The starting design is an antibody Fv set against a glutaredoxin domain-containing protein from Treponema.

Target sequence: MEKTLTLFGSNHCGQCATALEYLRSNHINFEYVDITGSGKNLKRFLKMRDSMPLFDDVKKEGRIGIPCLSVNDGEQVFLGVEGLDLSAFR

Starting design: VH: QVQLVQSGAEVKKPGASVKVSCKASGYTFTDDFMNWMRQAPGQGLEWMGWIYPKDAFTTYADKFQGRVTFTLDTSISTAYMELSRLRSDDTAVYYCAREGSEDDQTYIDKWGQGTLVTVSS VL: DVVMTQSPLSLPVTLGQPASISCRSSQSLVDSNGVNYLHWYLQKPGQSPQLLIYLGSNRFWGVPDRFSGSGSGTDFTLKISRVEAEDVGVYYCMQNIGSPYTFGQGTKLEIK

Structure prediction before any mutation:
Amino acid sequence: MEKTLTLFGSNHCGQCATALEYLRSNHINFEYVDITGSGKNLKRFLKMRDSMPLFDDVKKEGRIGIPCLSVNDGEQVFLGVEGLDLSAFR
Amino acid sequence: QVQLVQSGAEVKKPGASVKVSCKASGYTFTDDFMNWMRQAPGQGLEWMGWIYPKDAFTTYADKFQGRVTFTLDTSISTAYMELSRLRSDDTAVYYCAREGSEDDQTYIDKWGQGTLVTVSS
Amino acid sequence: DVVMTQSPLSLPVTLGQPASISCRSSQSLVDSNGVNYLHWYLQKPGQSPQLLIYLGSNRFWGVPDRFSGSGSGTDFTLKISRVEAEDVGVYYCMQNIGSPYTFGQGTKLEIK
Repeated sequence: MEKTLTLFGSNHCGQCATALEYLRSNHINFEYVDITGSGKNLKRFLKMRDSMPLFDDVKKEGRIGIPCLSVNDGEQVFLGVEGLDLSAFR
Repeated sequence: QVQLVQSGAEVKKPGASVKVSCKASGYTFTDDFMNWMRQAPGQGLEWMGWIYPKDAFTTYADKFQGRVTFTLDTSISTAYMELSRLRSDDTAVYYCAREGSEDDQTYIDKWGQGTLVTVSS
Repeated sequence: DVVMTQSPLSLPVTLGQPASISCRSSQSLVDSNGVNYLHWYLQKPGQSPQLLIYLGSNRFWGVPDRFSGSGSGTDFTLKISRVEAEDVGVYYCMQNIGSPYTFGQGTKLEIK
């Protein structure tokens, strides 16, 4: 059964551009969600983010929490993609 | 009884700035996006961007980037739009509008009454 | 940018007759859940816009049932089954699936 990958990012975020390049250059199938693209997109991200302790420190520091990679609609979430073993997602 | 009440009409000279206020009532101000639109006389509607009050997160249309700033005063449930370096083609009615949500779906459902800004030499 | 094209731009109608307005988008307005992010607004003379139809086909609270929306993807239609004098104004379609949010040019409905 194929895993569903979603990268939450912003078109105005340099780290998000780096994350996109990393996933694309490794031929990973994923959905990109630009959280600045619509109210719907931001609400989708915030609903996930605000339900997870993973983001507690990010929020305390006043950061939004992008880029982040979600596996199977939040079953597993990573704060960034740098250094991840992508072989599990090919 | 969601209401959005905007500040009154303004007359400005080219090069000046204008700040329009939008006071919200009848809902939890921090729950919903505030959009800004404008409409030049006899013309259609143009979206300028939105601000999400909970996080003060903003998105501006590229056309206005660098000239427009959205701000908030959450203590009085008020949003502000400031447009700088005004030109004659900025003459328009400016609207605030709430983008509410229902089951993770969003749509603009209430508009302010509009604020006419006239830019003339 | 998503371009929204309305037709007709001018719509003279006899009282009591049906009216139909088309809106076409340059890109699909449907999300991964099948929801269309297309909305219809009426701006009556001297007033701010008011929501008529949201998410393709849902009538907003207080909107008479003679108004209906249909379509999906890139082609949408607003219908008025019997035009009344209070329906006069400019009708806009609008998308909020992506930034920038964009409007159609407007359709001016007049009683002839």

Every structure and outcome here is a computed prediction, not a measurement. Numbering is sequential along each chain. Binder residues are marked heavy or light, and unmarked residues are the target's.

The Fv sits on a target loop, Ile35 to Ser38, and the helix that follows. Heavy Phe33, Trp50, Tyr52 and Phe57 surround the target's Leu42. Heavy Asp104 pairs with Lys47, light Tyr37 rests against Lys40, and CDR-L3 meets the junction of loop and helix.

## Mutant 1

Heavy p.Asp31Asn and heavy p.Ser101Arg replace residues that hydrogen-bond to Lys43, the former through its backbone. Is the pair predicted to be deleterious to binding?

Result: Yes, severely. The Fv has no reliable placement. Removing a negative charge and adding a positive one beside a lysine-rich helix may cause repulsion, though neither edit is tested alone.

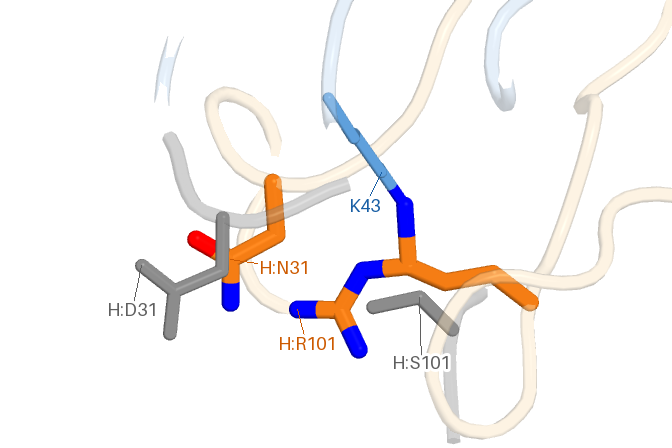
Heavy p.Asp31Asn and heavy p.Ser101Arg are shown near Lys43, with old side chains gray, new ones orange and target residues blue. These views use one predicted model apiece and draw its polar contacts as dashes; a bond that most other predictions lack is treated as absent in the text.

## Mutant 2

Light p.Tyr101Trp enlarges a CDR-L3 residue that lies against Ser38 and hydrogen-bonds to the Gly39 backbone. Does it leave predicted affinity intact?

Result: No, predicted affinity drops sharply, and no convincing complex forms. Tryptophan lacks the hydroxyl and may be too bulky for the start of the helix.

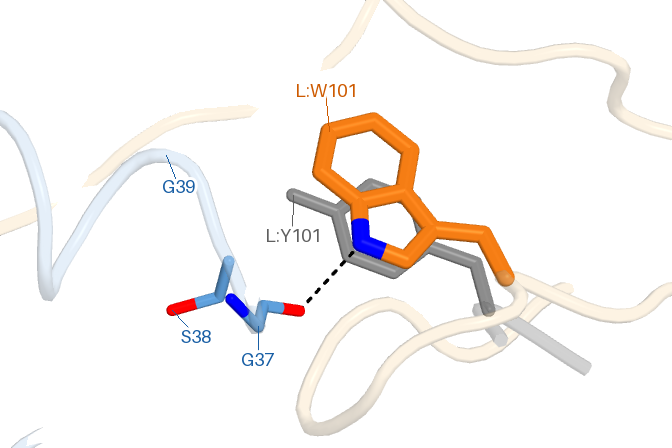
Light p.Tyr101Trp is shown with Gly37, Ser38 and Gly39.

## Mutant 3

Heavy p.Phe33Thr removes a CDR-H1 ring touching Gly39, Leu42 and Lys43, while light p.Tyr101Asn removes the ring beside Ser38 and Gly39. Does this mutant retain less modelled affinity than the incumbent, the best design so far?

Result: No, modelled affinity is about the same, and the start remains the incumbent. Heavy Thr33 only grazes Leu42, and light Asn101 makes no lasting contact. New interactions may compensate: heavy Lys54 pairs with Asp50, heavy Asp55 meets Ile64, and heavy Thr106 meets Gly39.

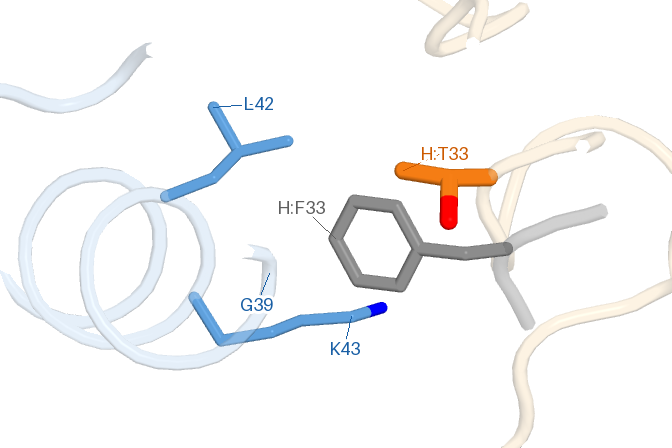
Heavy p.Phe33Thr is shown with Gly39, Leu42 and Lys43.

## Mutant 4

Heavy p.Glu99Gln neutralizes a CDR-H3 residue that just brushes Gly39. Is it deleterious to predicted binding?

Result: Yes, strongly, and the binding mode becomes uncertain. So faint a contact cannot explain this, but the acid may complement the target's lysines or support the shape of CDR-H3.

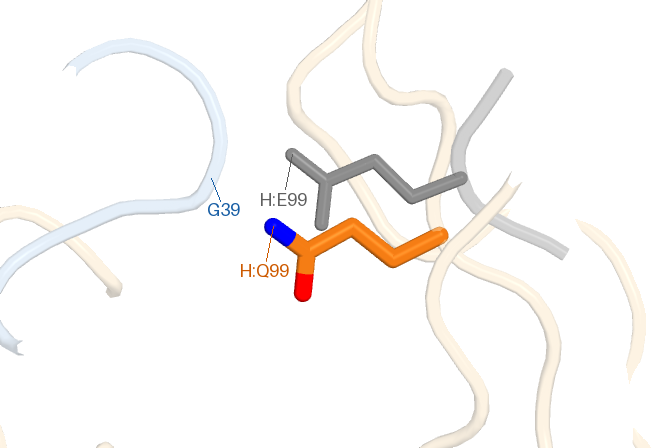
Heavy p.Glu99Gln is shown with Gly39.

## Mutant 5

Light p.Asn96Tyr puts a ring at a CDR-L3 position in marginal contact with Ser38. Does it leave computed affinity intact?

Result: No, computed affinity drops. No dependable pose emerges, perhaps because tyrosine crowds the neighbouring loops.

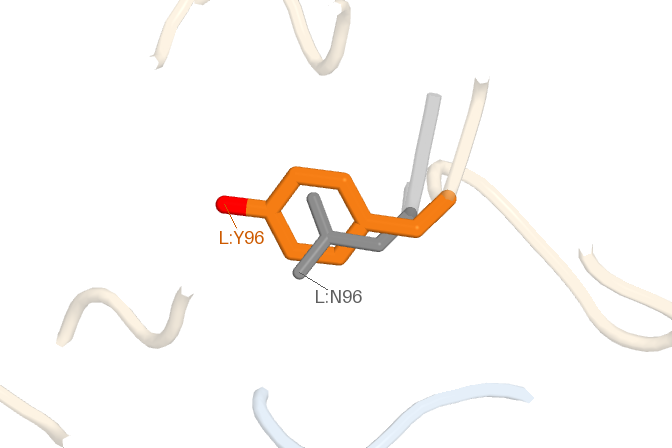
Light p.Asn96Tyr is shown, with no target residue close enough to draw.

## Mutant 6

Heavy p.Trp50Asn shrinks a CDR-H2 residue spanning Thr36, Ser38 and Leu42. Does this mutant retain less predicted affinity than the incumbent?

Result: Yes, it is predicted to retain less, and its placement is unresolved. A small amide probably cannot replace the broad indole surface bridging loop and helix.

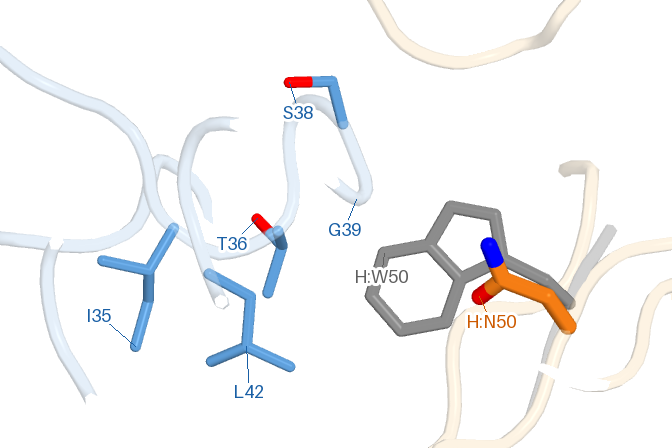
Heavy p.Trp50Asn is shown with Ile35, Thr36, Ser38, Gly39 and Leu42.

## Mutant 7

Light p.Asn33Asp adds a charge at a CDR-L1 position with no persistent target contact. Is it deleterious to modelled binding?

Result: No, it is predicted to be advantageous, and this mutant becomes the incumbent. Light Asp33 and heavy Thr106 now both lie against Lys40. Charge attraction plausibly helps settle that lysine, although the new aspartate shows no salt bridge.

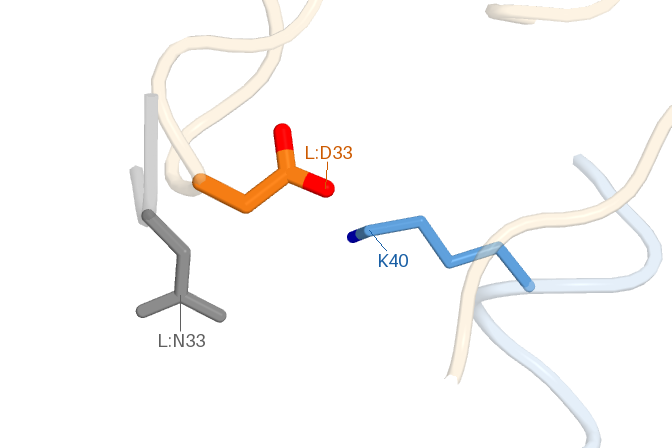
Light p.Asn33Asp is shown with Lys40.

## Mutant 8

Heavy p.Tyr52His alters a CDR-H2 ring that covers Leu42, Lys43 and Leu46. Does it leave expected affinity intact?

Result: No, expected affinity falls. Histidine reaches only Leu42, suggesting that this helix face prefers a larger, less polar ring.

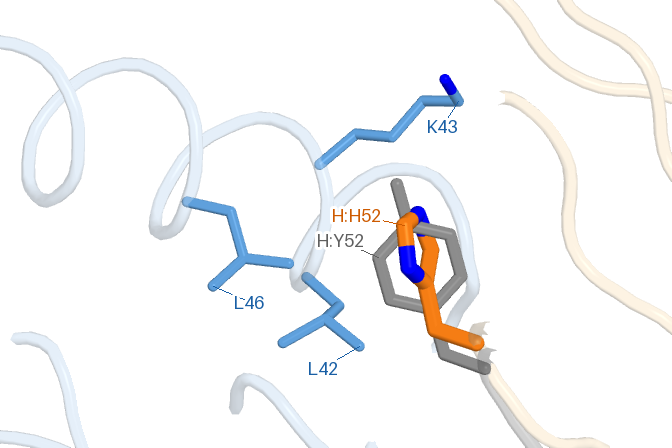
Heavy p.Tyr52His is shown with Leu42, Lys43 and Leu46.

## Mutant 9

Heavy p.Thr59Asn changes a CDR-H2 residue that skims Thr36. Does this mutant retain less computed affinity than the incumbent?

Result: Yes, its computed affinity is lower. Asparagine hydrogen-bonds to the Thr36 backbone, but heavy Trp50 loses its contact with Thr36. The bond may not repay the disturbed packing.

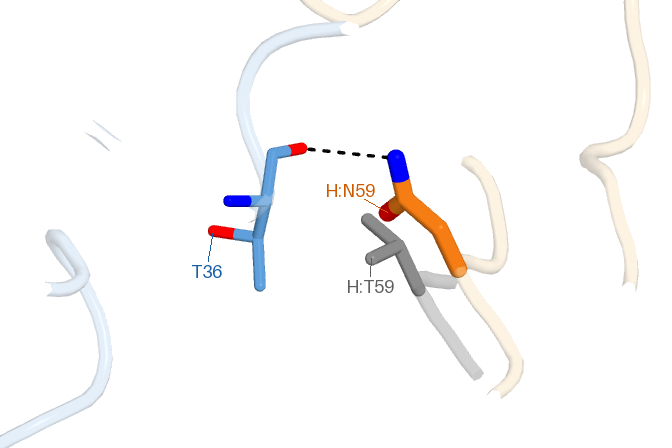
Heavy p.Thr59Asn is shown with Thr36.

## Mutant 10

Heavy p.Thr106Tyr enlarges a CDR-H3 residue resting on Lys40. Is it predicted to be deleterious to binding?

Result: No, predicted binding improves, and the edit is carried forward. Tyrosine covers Gly39, Lys40 and Lys43. Its flat ring probably suits the surface left open by glycine and flanked by the lysines' hydrocarbon stems.

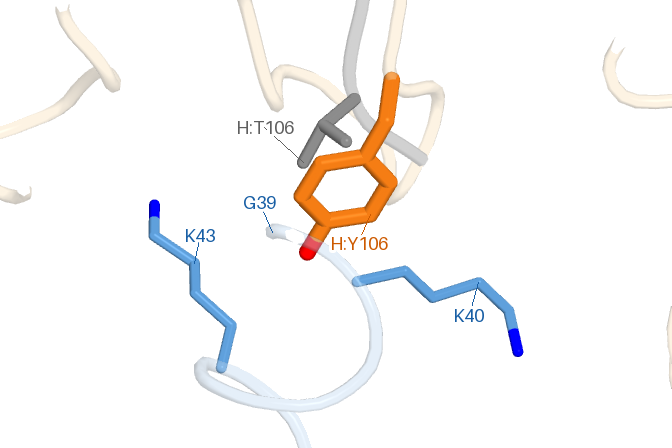
Heavy p.Thr106Tyr is shown with Gly39, Lys40 and Lys43.

## Mutant 11

Heavy p.Phe33His changes the ring against Gly39, Leu42 and Lys43, and light p.Tyr101Gly removes the side chain meeting Ser38 and Gly39. Do they leave modelled affinity intact?

Result: No, modelled affinity falls steeply, with no trustworthy pose. Mutant 3 tolerates losing both original rings, so the cause may be these particular replacements, such as a glycine that loosens CDR-L3, or the changed incumbent.

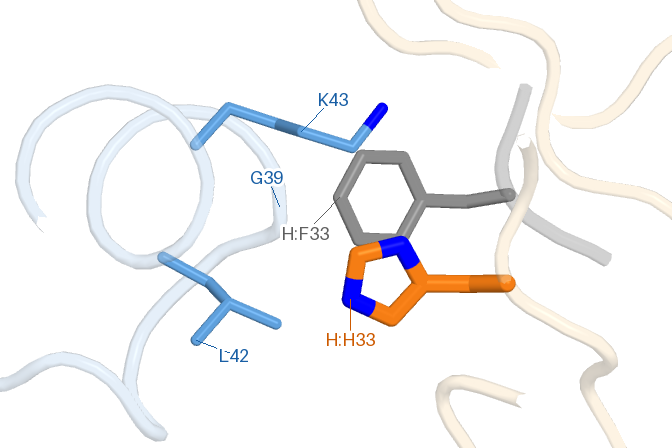
Heavy p.Phe33His is shown with Gly39, Leu42 and Lys43.

## Mutant 12

Heavy p.Tyr106Gly removes the ring over Gly39, Lys40 and Lys43. Does this mutant retain less predicted affinity than the incumbent?

Result: Yes, predicted affinity declines. Glycine keeps no stable contact, supporting the inference that side-chain coverage matters here.

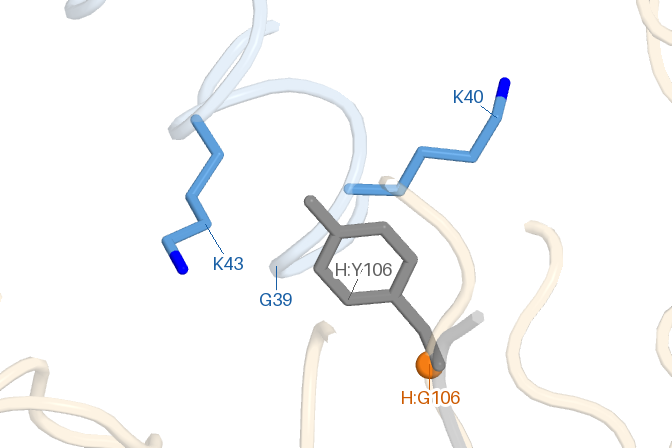
Heavy p.Tyr106Gly is shown with Gly39, Lys40 and Lys43.

## Mutant 13

Light p.Ser32Thr adds a methyl group to a CDR-L1 residue hydrogen-bonded to Glu31. Is it deleterious to computed binding?

Result: No, it is predicted to be roughly neutral, and the incumbent stays. Threonine only brushes Glu31 and Lys40, while heavy Asp55 gains a salt bridge to Arg49. The lost bond may be minor or offset.

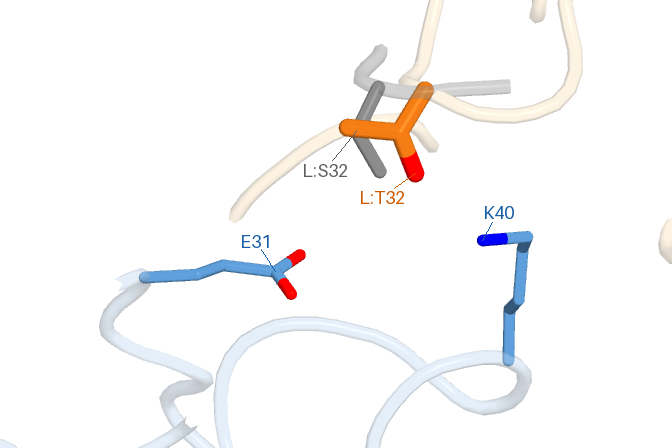
Light p.Ser32Thr is shown with Glu31 and Lys40.

## Mutant 14

Light p.Asn96Asp makes an acid of the residue grazing Ser38. Does it leave predicted affinity intact?

Result: No, predicted affinity drops. Light Asp96 and heavy Glu99 both form salt bridges with Lys43, but the Fv shifts. Heavy Phe33 trades Gly39 and Lys43 for Leu46, and heavy Asp31 loses its bond to Lys43. The rearrangement seems to cost more than the charge pairs return.

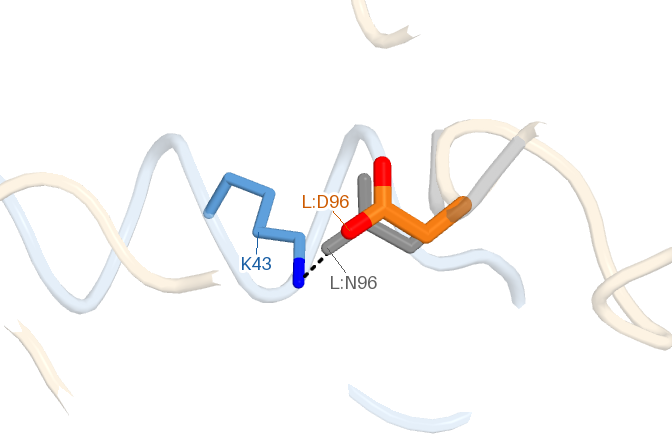
Light p.Asn96Asp is shown with Lys43, the old binder laid onto the new pose.

## Mutant 15

Heavy p.Tyr106Glu replaces the ring on Gly39, Lys40 and Lys43, and light p.Ser99His alters a CDR-L3 residue bonded backbone to backbone with Gly37. Does this mutant retain less expected affinity than the incumbent?

Result: Yes, it is expected to retain far less. Heavy Glu106 pairs with Lys43, while light His99 keeps the Gly37 bond, touches Ser38 and bonds to the Thr36 backbone. However, the Fv moves, separating heavy Phe33 from Gly39 and heavy Trp50 from Ser38. Lost aromatic packing may be responsible, but the edits' effects cannot be separated.

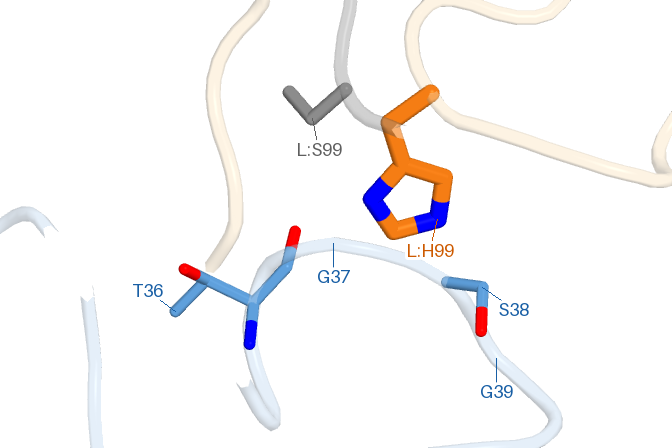
Light p.Ser99His is shown with Thr36, Gly37, Ser38 and Gly39.

## Mutant 16

Heavy p.Phe57Tyr adds a hydroxyl to a CDR-H2 ring currently touching Ile35, Leu42 and Ile64. Light p.Gly98Gln adds a side chain where CDR-L3 skims Gly37. Is the pair deleterious to predicted binding?

Result: No, it is predicted to be advantageous, and both edits join the incumbent. Heavy Tyr57 keeps those contacts and adds Thr36, while light Gln98 still only skims Gly37. Heavy Asp55 gains contact with Ile64 and a salt bridge to Arg49. Broader CDR-H2 coverage may help, though neither edit can be credited alone.

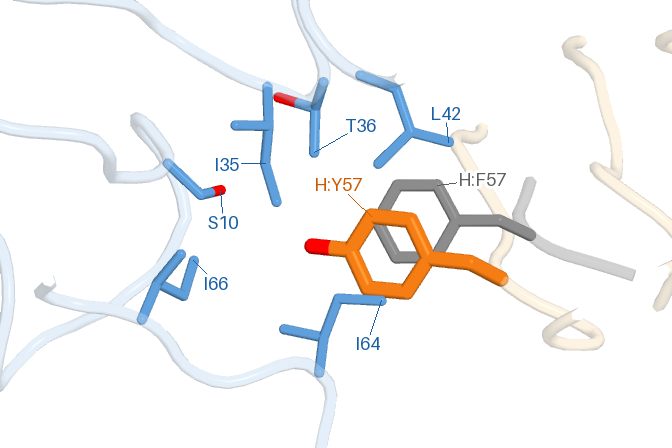
Heavy p.Phe57Tyr is shown with Ser10, Ile35, Thr36, Leu42, Ile64 and Ile66.

## Mutant 17

Heavy p.Met34Ile in CDR-H1 and heavy p.Thr58Ser in CDR-H2 change residues with no sustained target contact. Do they leave modelled affinity intact?

Result: Modelled affinity actually increases, and both edits are kept. Neither new residue engages the target, so contacts do not explain the gain.

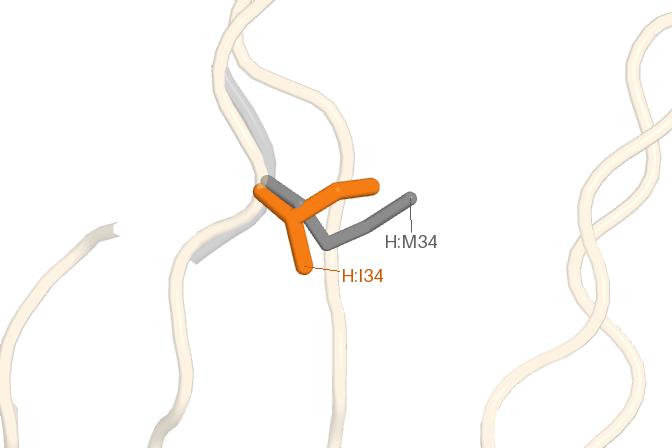
Heavy p.Met34Ile is shown, with no target residue close enough to draw.

## What the target wants

Mutant 17 is the best design overall, with far better predicted binding than the start. Its heavy chain carries p.Met34Ile, p.Phe57Tyr, p.Thr58Ser and p.Thr106Tyr, and its light chain carries p.Asn33Asp and p.Gly98Gln.

Final design: VH: QVQLVQSGAEVKKPGASVKVSCKASGYTFTDDFINWMRQAPGQGLEWMGWIYPKDAYSTYADKFQGRVTFTLDTSISTAYMELSRLRSDDTAVYYCAREGSEDDQYYIDKWGQGTLVTVSS VL: DVVMTQSPLSLPVTLGQPASISCRSSQSLVDSDGVNYLHWYLQKPGQSPQLLIYLGSNRFWGVPDRFSGSGSGTDFTLKISRVEAEDVGVYYCMQNIQSPYTFGQGTKLEIK

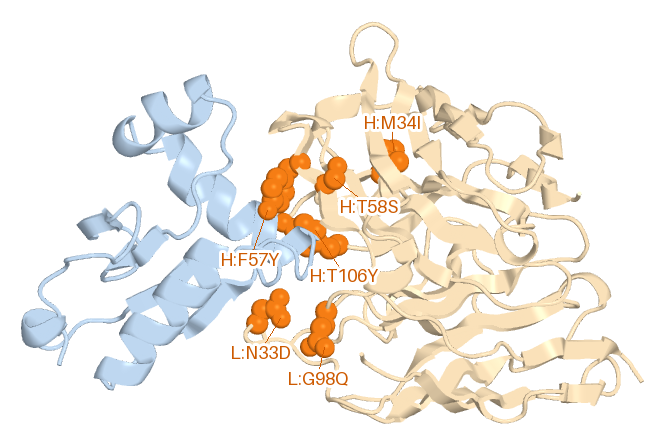
The final complex is shown with the target pale blue, the binder pale orange and side chains that differ from the start as orange spheres.

The predictions favor broad aromatic coverage of the target's helix and preceding loop. On the heavy chain, that means tryptophan at 50 and tyrosines at 52 and 57 around Leu42, plus tyrosine at 106 across Gly39, Lys40 and Lys43. Heavy Phe33 and light Tyr101 complete this surface, although one joint replacement is tolerated, and light Ser99 holds Gly37 through its backbone.

They also favor acids around the rings. In the final model, heavy Asp55 pairs with Arg49, heavy Asp104 with Lys47 and light Asp31 with Lys40, while heavy Glu99 and light Asp33 both outperform their amides.

The predictions argue against shrinking the rings at heavy 50, 52 or 106, adding bulk at light 96 or 101, and making the surface near Lys43 more positive. They also disfavor new hydrogen bonds or salt bridges that come at the expense of aromatic packing.